The binder covers a largely helical surface of the NIF system FeS cluster assembly NifU C-terminal domain-containing protein, together with an adjoining loop and a few strand residues. This surface mixes aromatic and aliphatic side chains with polar and charged ones. The binder is an antibody Fv. All structures and binding changes described here are computed predictions, not laboratory measurements.

Target sequence: MTVSETIIEDALETMRPFLKKDGGDVELVSYENKVVTLKLLGACSTCSISHFTMKAGLEETIKNMLPEVLEVLAVE

Starting design: VH: EVQLVQSGAEVKKPGSSVKVSCKASGGTSTDVMFSWVRQAPGQGLEWMGAIVPGFQVANYAQKFQGRVTITADESTSTAYMELSSLRSEDTAVYYCARFAVFDDKVHYWGQGTLVTVSS VL: NFMLTQPHSVSESPGKTVTISCTRSSGSITSLGVQWYQQRPGSAPTTVIYENSNRASGVPDRFSGSIDSSSNSASLTISGLKTEDEADYYCQSVDFFRGQQIFGGGTKLTVL

Predicted structure:
């Protein structure tokens, strides 16, 4: 795991308490070309508002800890 | 039950800015998302952006990136939407809507704020 | 971004059933939930359906939502139509890739 990926994992860990309140979690899928790809895990696959909110929070946290990140994507 | 009350109607000149407020009563600010949606006369609903006050995170519609700023004050349970460089096409009713972050069952809408942009 | 396409208008008689479609242009309609909003003339929108098929509080059970993966669409069905159901109806979902909320163009329901 690269230094950048370690920083991303640390960012995810700070958000996990918020995600786990609703039975959710998150997985780092990849970090390539300064694009972070995440997979949201958890109880509600159709909760678009919750997924939108979680992605926004994760993206902000990651970019604060690793400012060189150009984009944070989430896969279904 | 939660009530959303928005600031009053405004008349603005082209090139100026407007800031609309949306105050929520009877809820917690840490578990909510405020969304801003506008509607030009005779037109449909258009999403502008949203904020999660507890995370201090705002996200904006691509069309409005660079012109819109969405903020929130957790202590007063109030969200704000500021739109700059106003044009006549920005004449619309601006709505706020509130959603619980971890309980999507409850959706509230404000009464709307008419913003008229005319020379 | 994907688009959500709705018919511009639909009409039906009181007591009958109407279905309003909402077709997603790219990606799967099943990827994230679809909301439905009702807007009566001169009023703010209200939520009638959230997350595909759940009725918001106070919404009559004659309103129902569904998803059809084969046509890549969502539907709002209103049975036992009443004149008070005459309104504009909007579907909405999220472009998960870009974190954007996407609204359909809206459907005017006329109850004749």
């Amino acid at each position: 795991m690269t230094v950048s990926e370690t920083i991303i994992e640390d960012a995810l860990e700070t958000m996990r308490p918020f995600l786990k309140k609703d039975g959710g979690d998150v997985e780092l899928v990849s970090y390539e070309n300064k694009v972070v790809t995440l997979k949201l895990l958890g109880a509600c696959s159709t909760c678009s508002i919750s997924h939108f909110t979680m992605k926004a929070g994760l993206e902000e946290t990651i970019k604060n800890m690793l400012p060189e990140v150009l984009e944070v994507l989430a896969v279904e | 039950e939660v009530q959303l009350v928005q600031s009053g109607a405004e008349v603005k000149k082209p090139g100026s800015s407007v800031k609309v407020s949306c105050k929520a009563s009877g809820g917690t600010s840490t578990d909510v998302m405020f969304s801003w949606v506008r509607q030009a006369p005779g037109q449909g609903l258009e999403w502008m952006g949203a904020i999660v006050p507890g995370f201090q995170v705002a996200n904006y519609a691509q069309k409005f990136q660079g012109r819109v700023t969405i903020t929130a004050d957790e202590s007063t349970s109030t969200a704000y939407m500021e739109l700059s460089s106003l044009r006549s096409e920005d004449t619309a009713v601006y709505y706020c809507a509130r959603f619980a972050v971890f309980d999507d069952k409850v959706h509230y809408w404000g009464q709307g704020t008419l913003v008229t942009v005319s020379s | 971004n994907f688009m959500l396409t709705q018919p511009h208008s639909v009409s039906e008689s009181p007591g009958k059933t109407v279905t309003i479609s909402c077709t997603r242009s790219s990606g799967s309609i099943t990827s994230l939930g679809v909301q439905w909003y009702q807007q009566r003339p001169g009023s703010a929108p209200t939520t009638v359906i959230y997350e595909n098929s759940n009725r918001a509080s106070g919404v009559p059970d004659r309103f129902s939502g569904s998803i059809d993966s084969s046509s890549n669409s969502a539907s709002l069905t209103i049975s036992g139509l009443k004149t008070e159901d005459e309104a504009d109806y909007y579907c909405q979902s999220v472009d998960f890739f870009r974190g954007q909320q996407i609204f359909g163009g809206g459907t005017k329901l006329t109850v004749l």

Numbering runs sequentially along each chain and follows no antibody scheme. Binder residues are marked VH or VL, and unmarked residues belong to the target. Each variant is made from the best design so far and compared with it.

The first variant is VH Phe55Ser + VL Gly33Ser. In CDR-H2, VH Phe55 rests against target Phe18, while in CDR-L1 the backbone of VL Gly33 hydrogen-bonds to Ser48 and to the backbone of Thr46. The pair seems to diminish predicted affinity and is set aside. The complex cannot be modelled reliably, so the cause is uncertain: either the loss of an aromatic contact or crowding at the glycine is plausible.

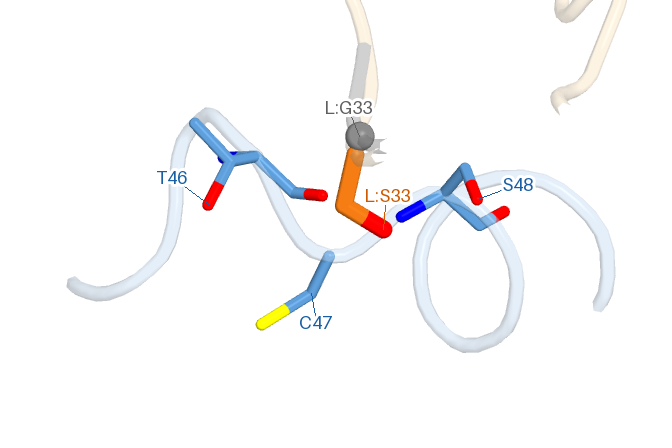
VL Gly33Ser is overlaid on the earlier pose beside target Thr46, Cys47 and Ser48, with the old side chain gray, the new one orange and target residues blue. Each close-up shows one of several predicted models, with close polar atoms joined by dashes; the text follows the consensus of the predictions, so the two can differ.

VH Phe102Asp + VL Gly33Ala changes the same glycine along with a CDR-H3 ring that contacts Phe18 and Asp22. With these substitutions in place, the binder is predicted to hold the target more loosely, and the starting design stands. No dependable pose emerges. Aspartate may be repelled by Asp22, and even a methyl group may hinder the close approach of CDR-L1.

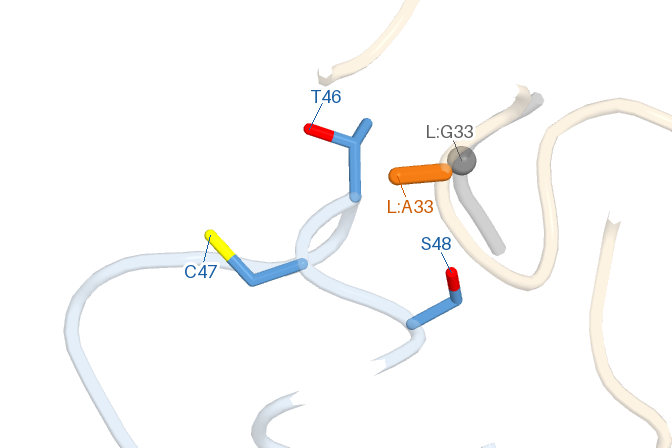
VL Gly33Ala is overlaid on the earlier pose, next to target Thr46, Cys47 and Ser48.

VL Phe97Ser removes a CDR-L3 ring that lies against Leu73 on a target strand. The predicted binding verdict is steady, and the substitution is not kept. The serine's backbone hydrogen-bonds to Lys55, which may offset the lost packing. The ring itself appears dispensable.

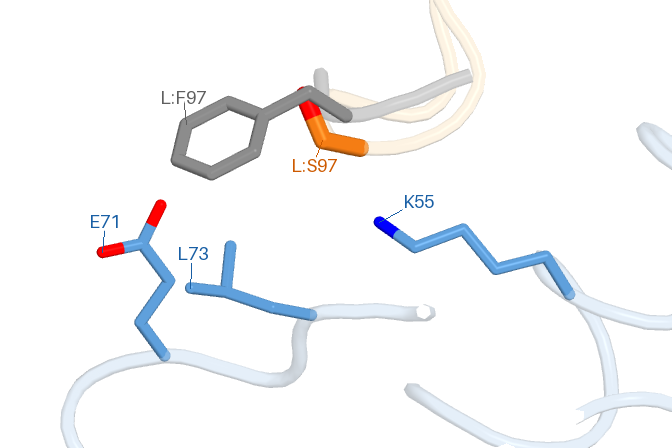
VL Phe97Ser is shown with target Lys55, Glu71 and Leu73.

VH Phe99Trp + VL Gly33Thr enlarges a CDR-H3 residue that touches Ile49 and puts a branched side chain beside the target loop. The combination seems to lower predicted affinity and is dropped. Again the binder cannot be placed with confidence. Every replacement of VL Gly33 has shared this result, suggesting that its backbone bonds leave little room for a side chain, although each came with a second substitution.

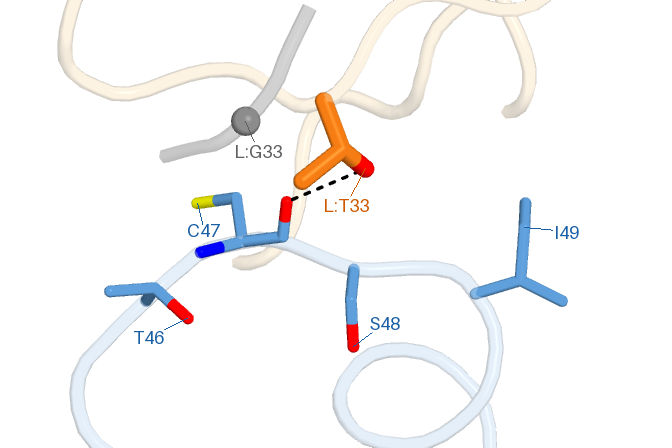
VL Gly33Thr is shown with target Thr46, Cys47, Ser48 and Ile49.

VL Phe97Asn exchanges the ring on Leu73 for a small amide. Once this change is made, the binder is expected to bind more tightly, and the variant becomes the best design so far. The asparagine keeps the Leu73 contact and hydrogen-bonds to the backbone of Ala74, while its own backbone and that of VL Phe96 bond to Lys55. Serine also reached Lys55 without benefit, so the advantage probably lies in engaging the strand.

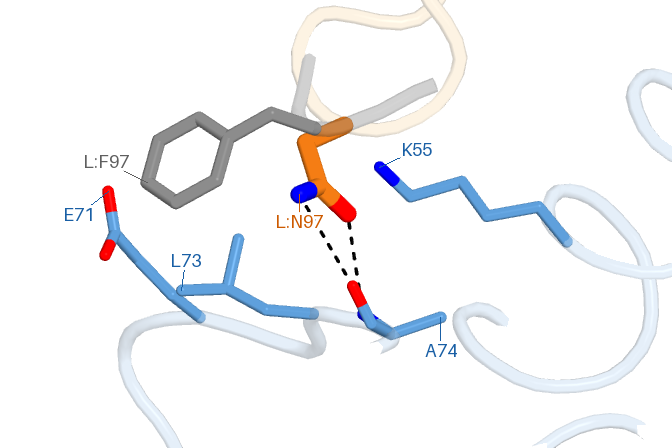
VL Phe97Asn is shown among target Lys55, Glu71, Leu73 and Ala74.

VH Val57Ile + VH Asn59Asp alters CDR-H2 where it faces a target helix, the valine touching Ala56 and Glu60 and the asparagine touching Phe52. The computed verdict is greatly worsened binding, and neither substitution is retained. There is no trustworthy pose to explain this. A carboxylate beside Phe52 could be costly to bury, and the larger isoleucine could crowd the helix.

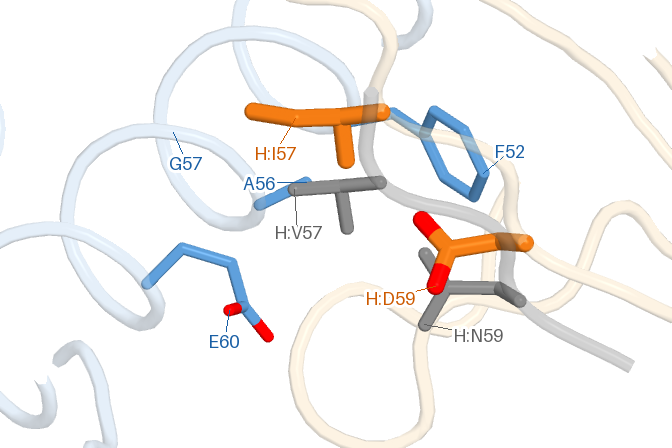
VH Val57Ile + VH Asn59Asp is shown with target Phe52, Ala56, Gly57 and Glu60.

VH Phe99Met + VL Phe96Gln replaces two rings, the first on Ile49 and the second among Leu40, His51, Lys55 and Ala74. This appears to weaken modelled binding, and the variant is discarded. Methionine still meets Ile49, but glutamine only grazes Phe52 and Glu76. The binder shifts, taking VH Met33 and VH Ala50 off Phe52 and bringing VH Asp31 near the like-charged Asp22. Lost hydrophobic packing at VL position 96 is a likely contributor.

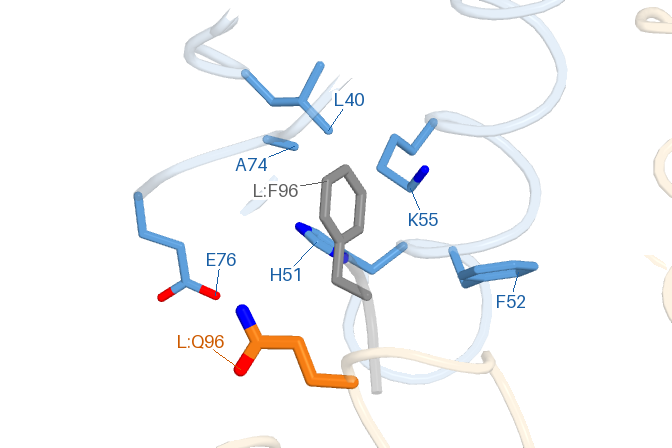
VL Phe96Gln is shown with target Leu40, His51, Phe52, Lys55, Ala74 and Glu76.

VH Asp104Arg + VL Gln101Met reverses a CDR-H3 charge that just reaches Cys47 and replaces a CDR-L3 glutamine lying on Phe52. With both in place, the binder is predicted to bind about as before, so neither is carried forward. Arginine settles against Cys47 and methionine maintains the Phe52 contact. Added packing may be balanced by losses elsewhere, including a hydrogen bond from VL Glu51 to the Ser48 backbone.

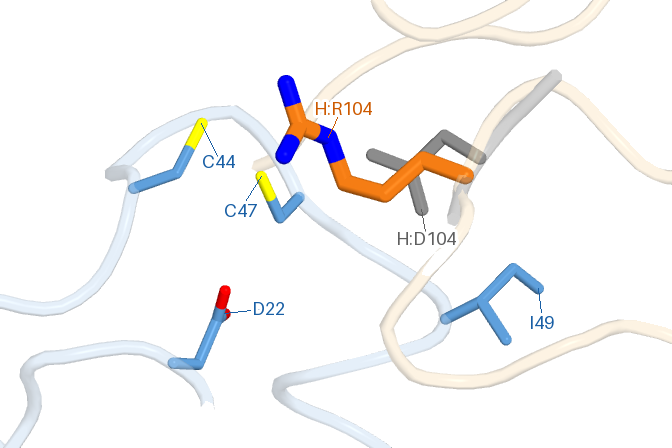
VH Asp104Arg is shown near target Asp22, Cys44, Cys47 and Ile49.

VH Phe102Lys + VH Asp104Val changes that same peripheral aspartate and the ring now spanning Phe18, Lys21 and Asp22. Predicted binding is worsened, and the best design so far is unchanged. Lysine only brushes Lys21 and Asp22, and valine finds no lasting partner. A positive charge near Asp22 apparently does not make up for the ring's packing.

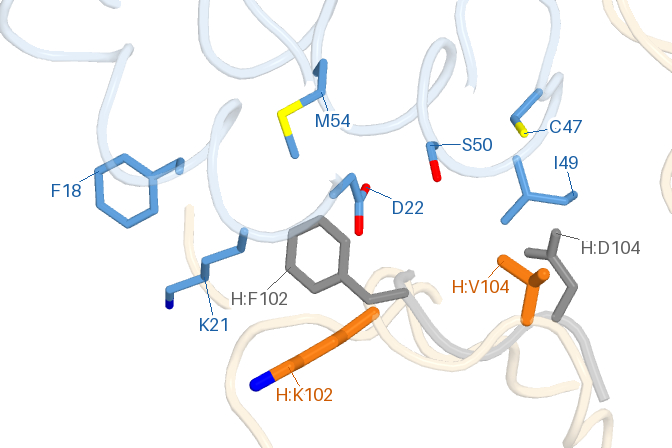
VH Phe102Lys + VH Asp104Val is shown with target residues including Phe18, Lys21, Asp22 and Cys47.

VH Asn59Phe + VL Gln101Ile turns two amides that touch Phe52 into hydrophobic residues. The pair seems to reduce computed affinity and is not kept. Both still touch Phe52, and the new ring also reaches Lys55 and Ala56, but the backbones of VL Phe96 and VL Asn97 lose their bonds to Lys55. The bulky ring may disturb this part of the interface.

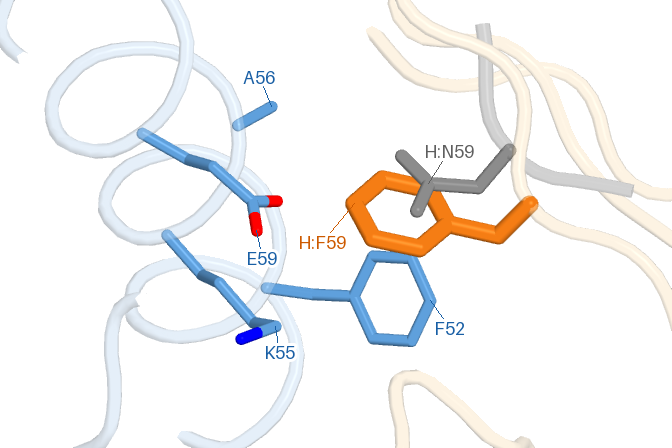
VH Asn59Phe is shown with target Phe52, Lys55, Ala56 and Glu59.

VH Phe102Leu + VL Asn97Tyr replaces the ring beside Phe18 and the amide that engages Leu73 and Ala74. Once both are introduced, the binder is expected to bind more loosely, and they are set aside. Tyrosine lies against Ala74 and forms a backbone bond with it, but gives up Leu73 and Lys55. Leucine makes only a glancing contact with Asp22, suggesting that hydrophobicity alone is insufficient at VH position 102. Either change could account for the decline.

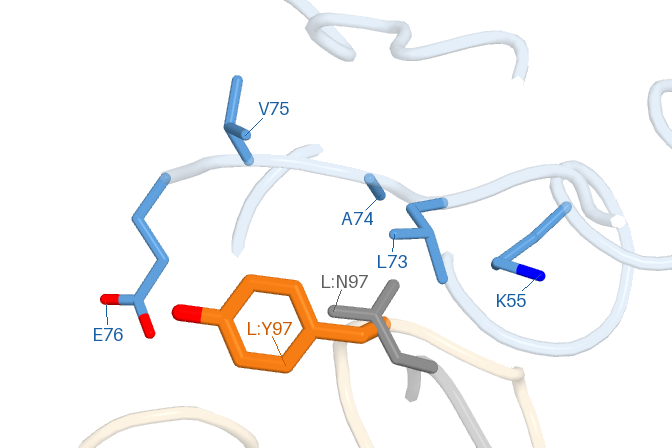
VL Asn97Tyr is shown with target Lys55, Leu73, Ala74, Val75 and Glu76.

VH Gly54Ile + VL Phe96Leu adds a side chain at a CDR-H2 position with no stable target contact and replaces the ring among Leu40, His51, Lys55 and Ala74. The predicted verdict is greatly improved binding, making this the best design so far. Isoleucine reaches Phe18, and leucine retains His51 and Lys55, although the CDR-L3 backbone bonds to Lys55 disappear. Those bonds therefore seem inessential. Fuller burial of Phe18 is a plausible reason for the gain, but the two substitutions cannot be credited separately.

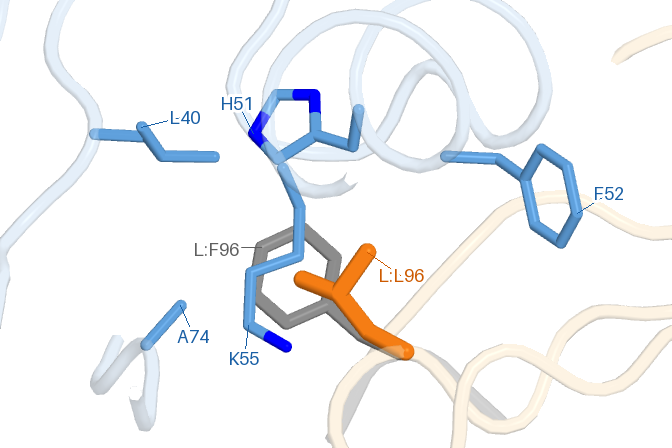
VL Phe96Leu is shown with target Leu40, His51, Phe52, Lys55 and Ala74.

VH Phe102Asp, now on its own, removes a ring that contacts Phe18, Lys21, Asp22 and Met54. It seems to diminish predicted affinity, so phenylalanine stays. The aspartate makes no persistent contact, and a salt bridge between VH Asp31 and Lys21 is lost as well. This single change supports the inference that the patch favors a broad aromatic surface, consistent with the lysine and leucine variants.

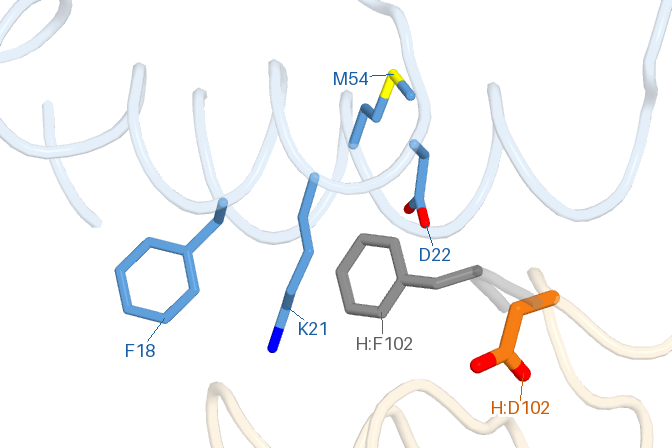
VH Phe102Asp is shown with target Phe18, Lys21, Asp22 and Met54.

VL Leu32Trp + VL Gln101Phe enlarges a CDR-L1 leucine that touches Thr46, Ser48 and His51, along with the glutamine on Phe52. With these rings installed, the modelled binder holds the target more loosely, and the variant is dropped. Phenylalanine contacts Ile49 and Phe52, while tryptophan contacts His51 and Glu76. Neighboring VL Gly33 loses its bonds to Thr46 and Ser48, possibly because the indole pushes CDR-L1 away from the target loop.

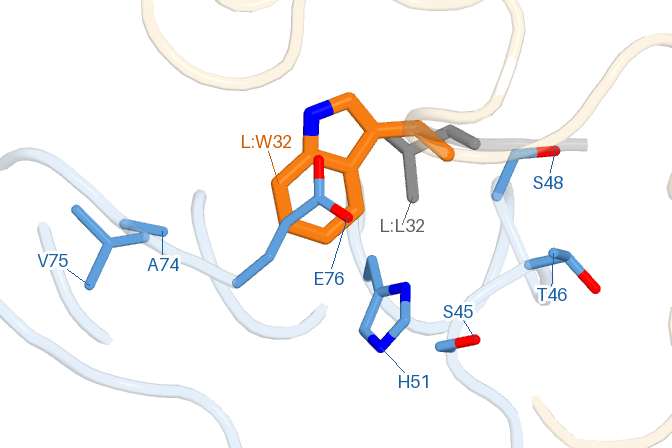
VL Leu32Trp is shown with target residues including Thr46, Ser48, His51 and Glu76.

VH Asn59Ile + VL Gln101Phe again replaces the two amides on Phe52. The computed verdict is improved binding, and both substitutions are kept. Isoleucine covers Phe52 and Ala56, and phenylalanine covers Ile49 and Phe52, although VH Ala50 loses its hold on Phe52. The pair probably encloses this hydrophobic patch with a better fit than the earlier, reversed arrangement. Neither is tested alone, but the presence of VL Phe101 here points to the tryptophan as the preceding variant's liability.

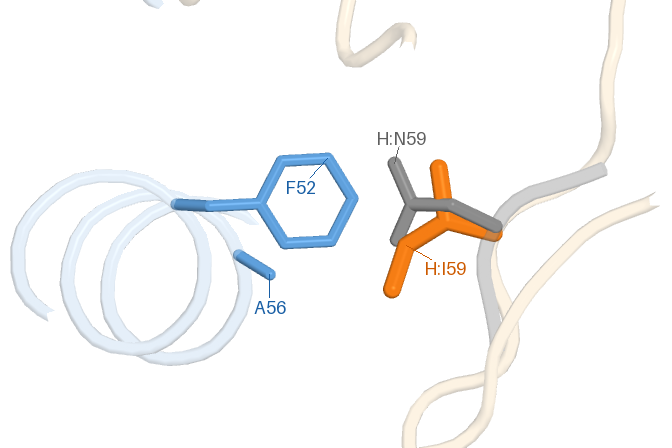
VH Asn59Ile is shown against target Phe52 and Ala56.

This last variant is the best overall, with a confidently modelled interface and far better predicted binding than the starting design. It carries VH Gly54Ile + VH Asn59Ile + VL Phe96Leu + VL Phe97Asn + VL Gln101Phe.

Final design: VH: EVQLVQSGAEVKKPGSSVKVSCKASGGTSTDVMFSWVRQAPGQGLEWMGAIVPIFQVAIYAQKFQGRVTITADESTSTAYMELSSLRSEDTAVYYCARFAVFDDKVHYWGQGTLVTVSS VL: NFMLTQPHSVSESPGKTVTISCTRSSGSITSLGVQWYQQRPGSAPTTVIYENSNRASGVPDRFSGSIDSSSNSASLTISGLKTEDEADYYCQSVDLNRGQFIFGGGTKLTVL

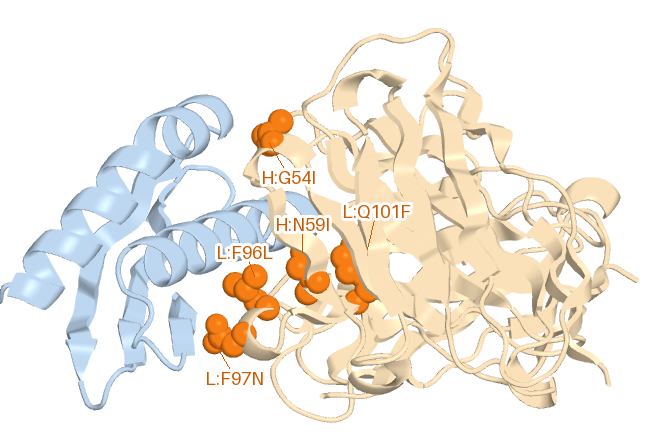
The whole final complex is shown with the target pale blue, the binder pale orange and the side chains that differ from the start as orange spheres.

The predictions favor a binder that covers two hydrophobic patches on this target. Around Ile49 and Phe52, they favor a branched aliphatic VH Ile59 paired with an aromatic VL Phe101, alongside VH Met33, VH Trp47, VH Phe99 and VL Val94. Around Phe18, they favor the ring of VH Phe102, accompanied by VH Phe55 and the aliphatic VH Ile54. The nonpolar VL Leu96 suits His51 and Lys55.

Polar contacts are favored where the target exposes its backbone: VL Asn97 at Ala74, and VL Gly33 at Thr46, with a moderately sized VL Leu32 beside it. The clearest thing to avoid is replacing the ring of VH Phe102, particularly with aspartate. Paired substitutions also caution against a side chain at VL position 33, large rings at VL position 32 or VH position 59, a polar residue at VL position 96, and VH Asp59 combined with VH Ile57.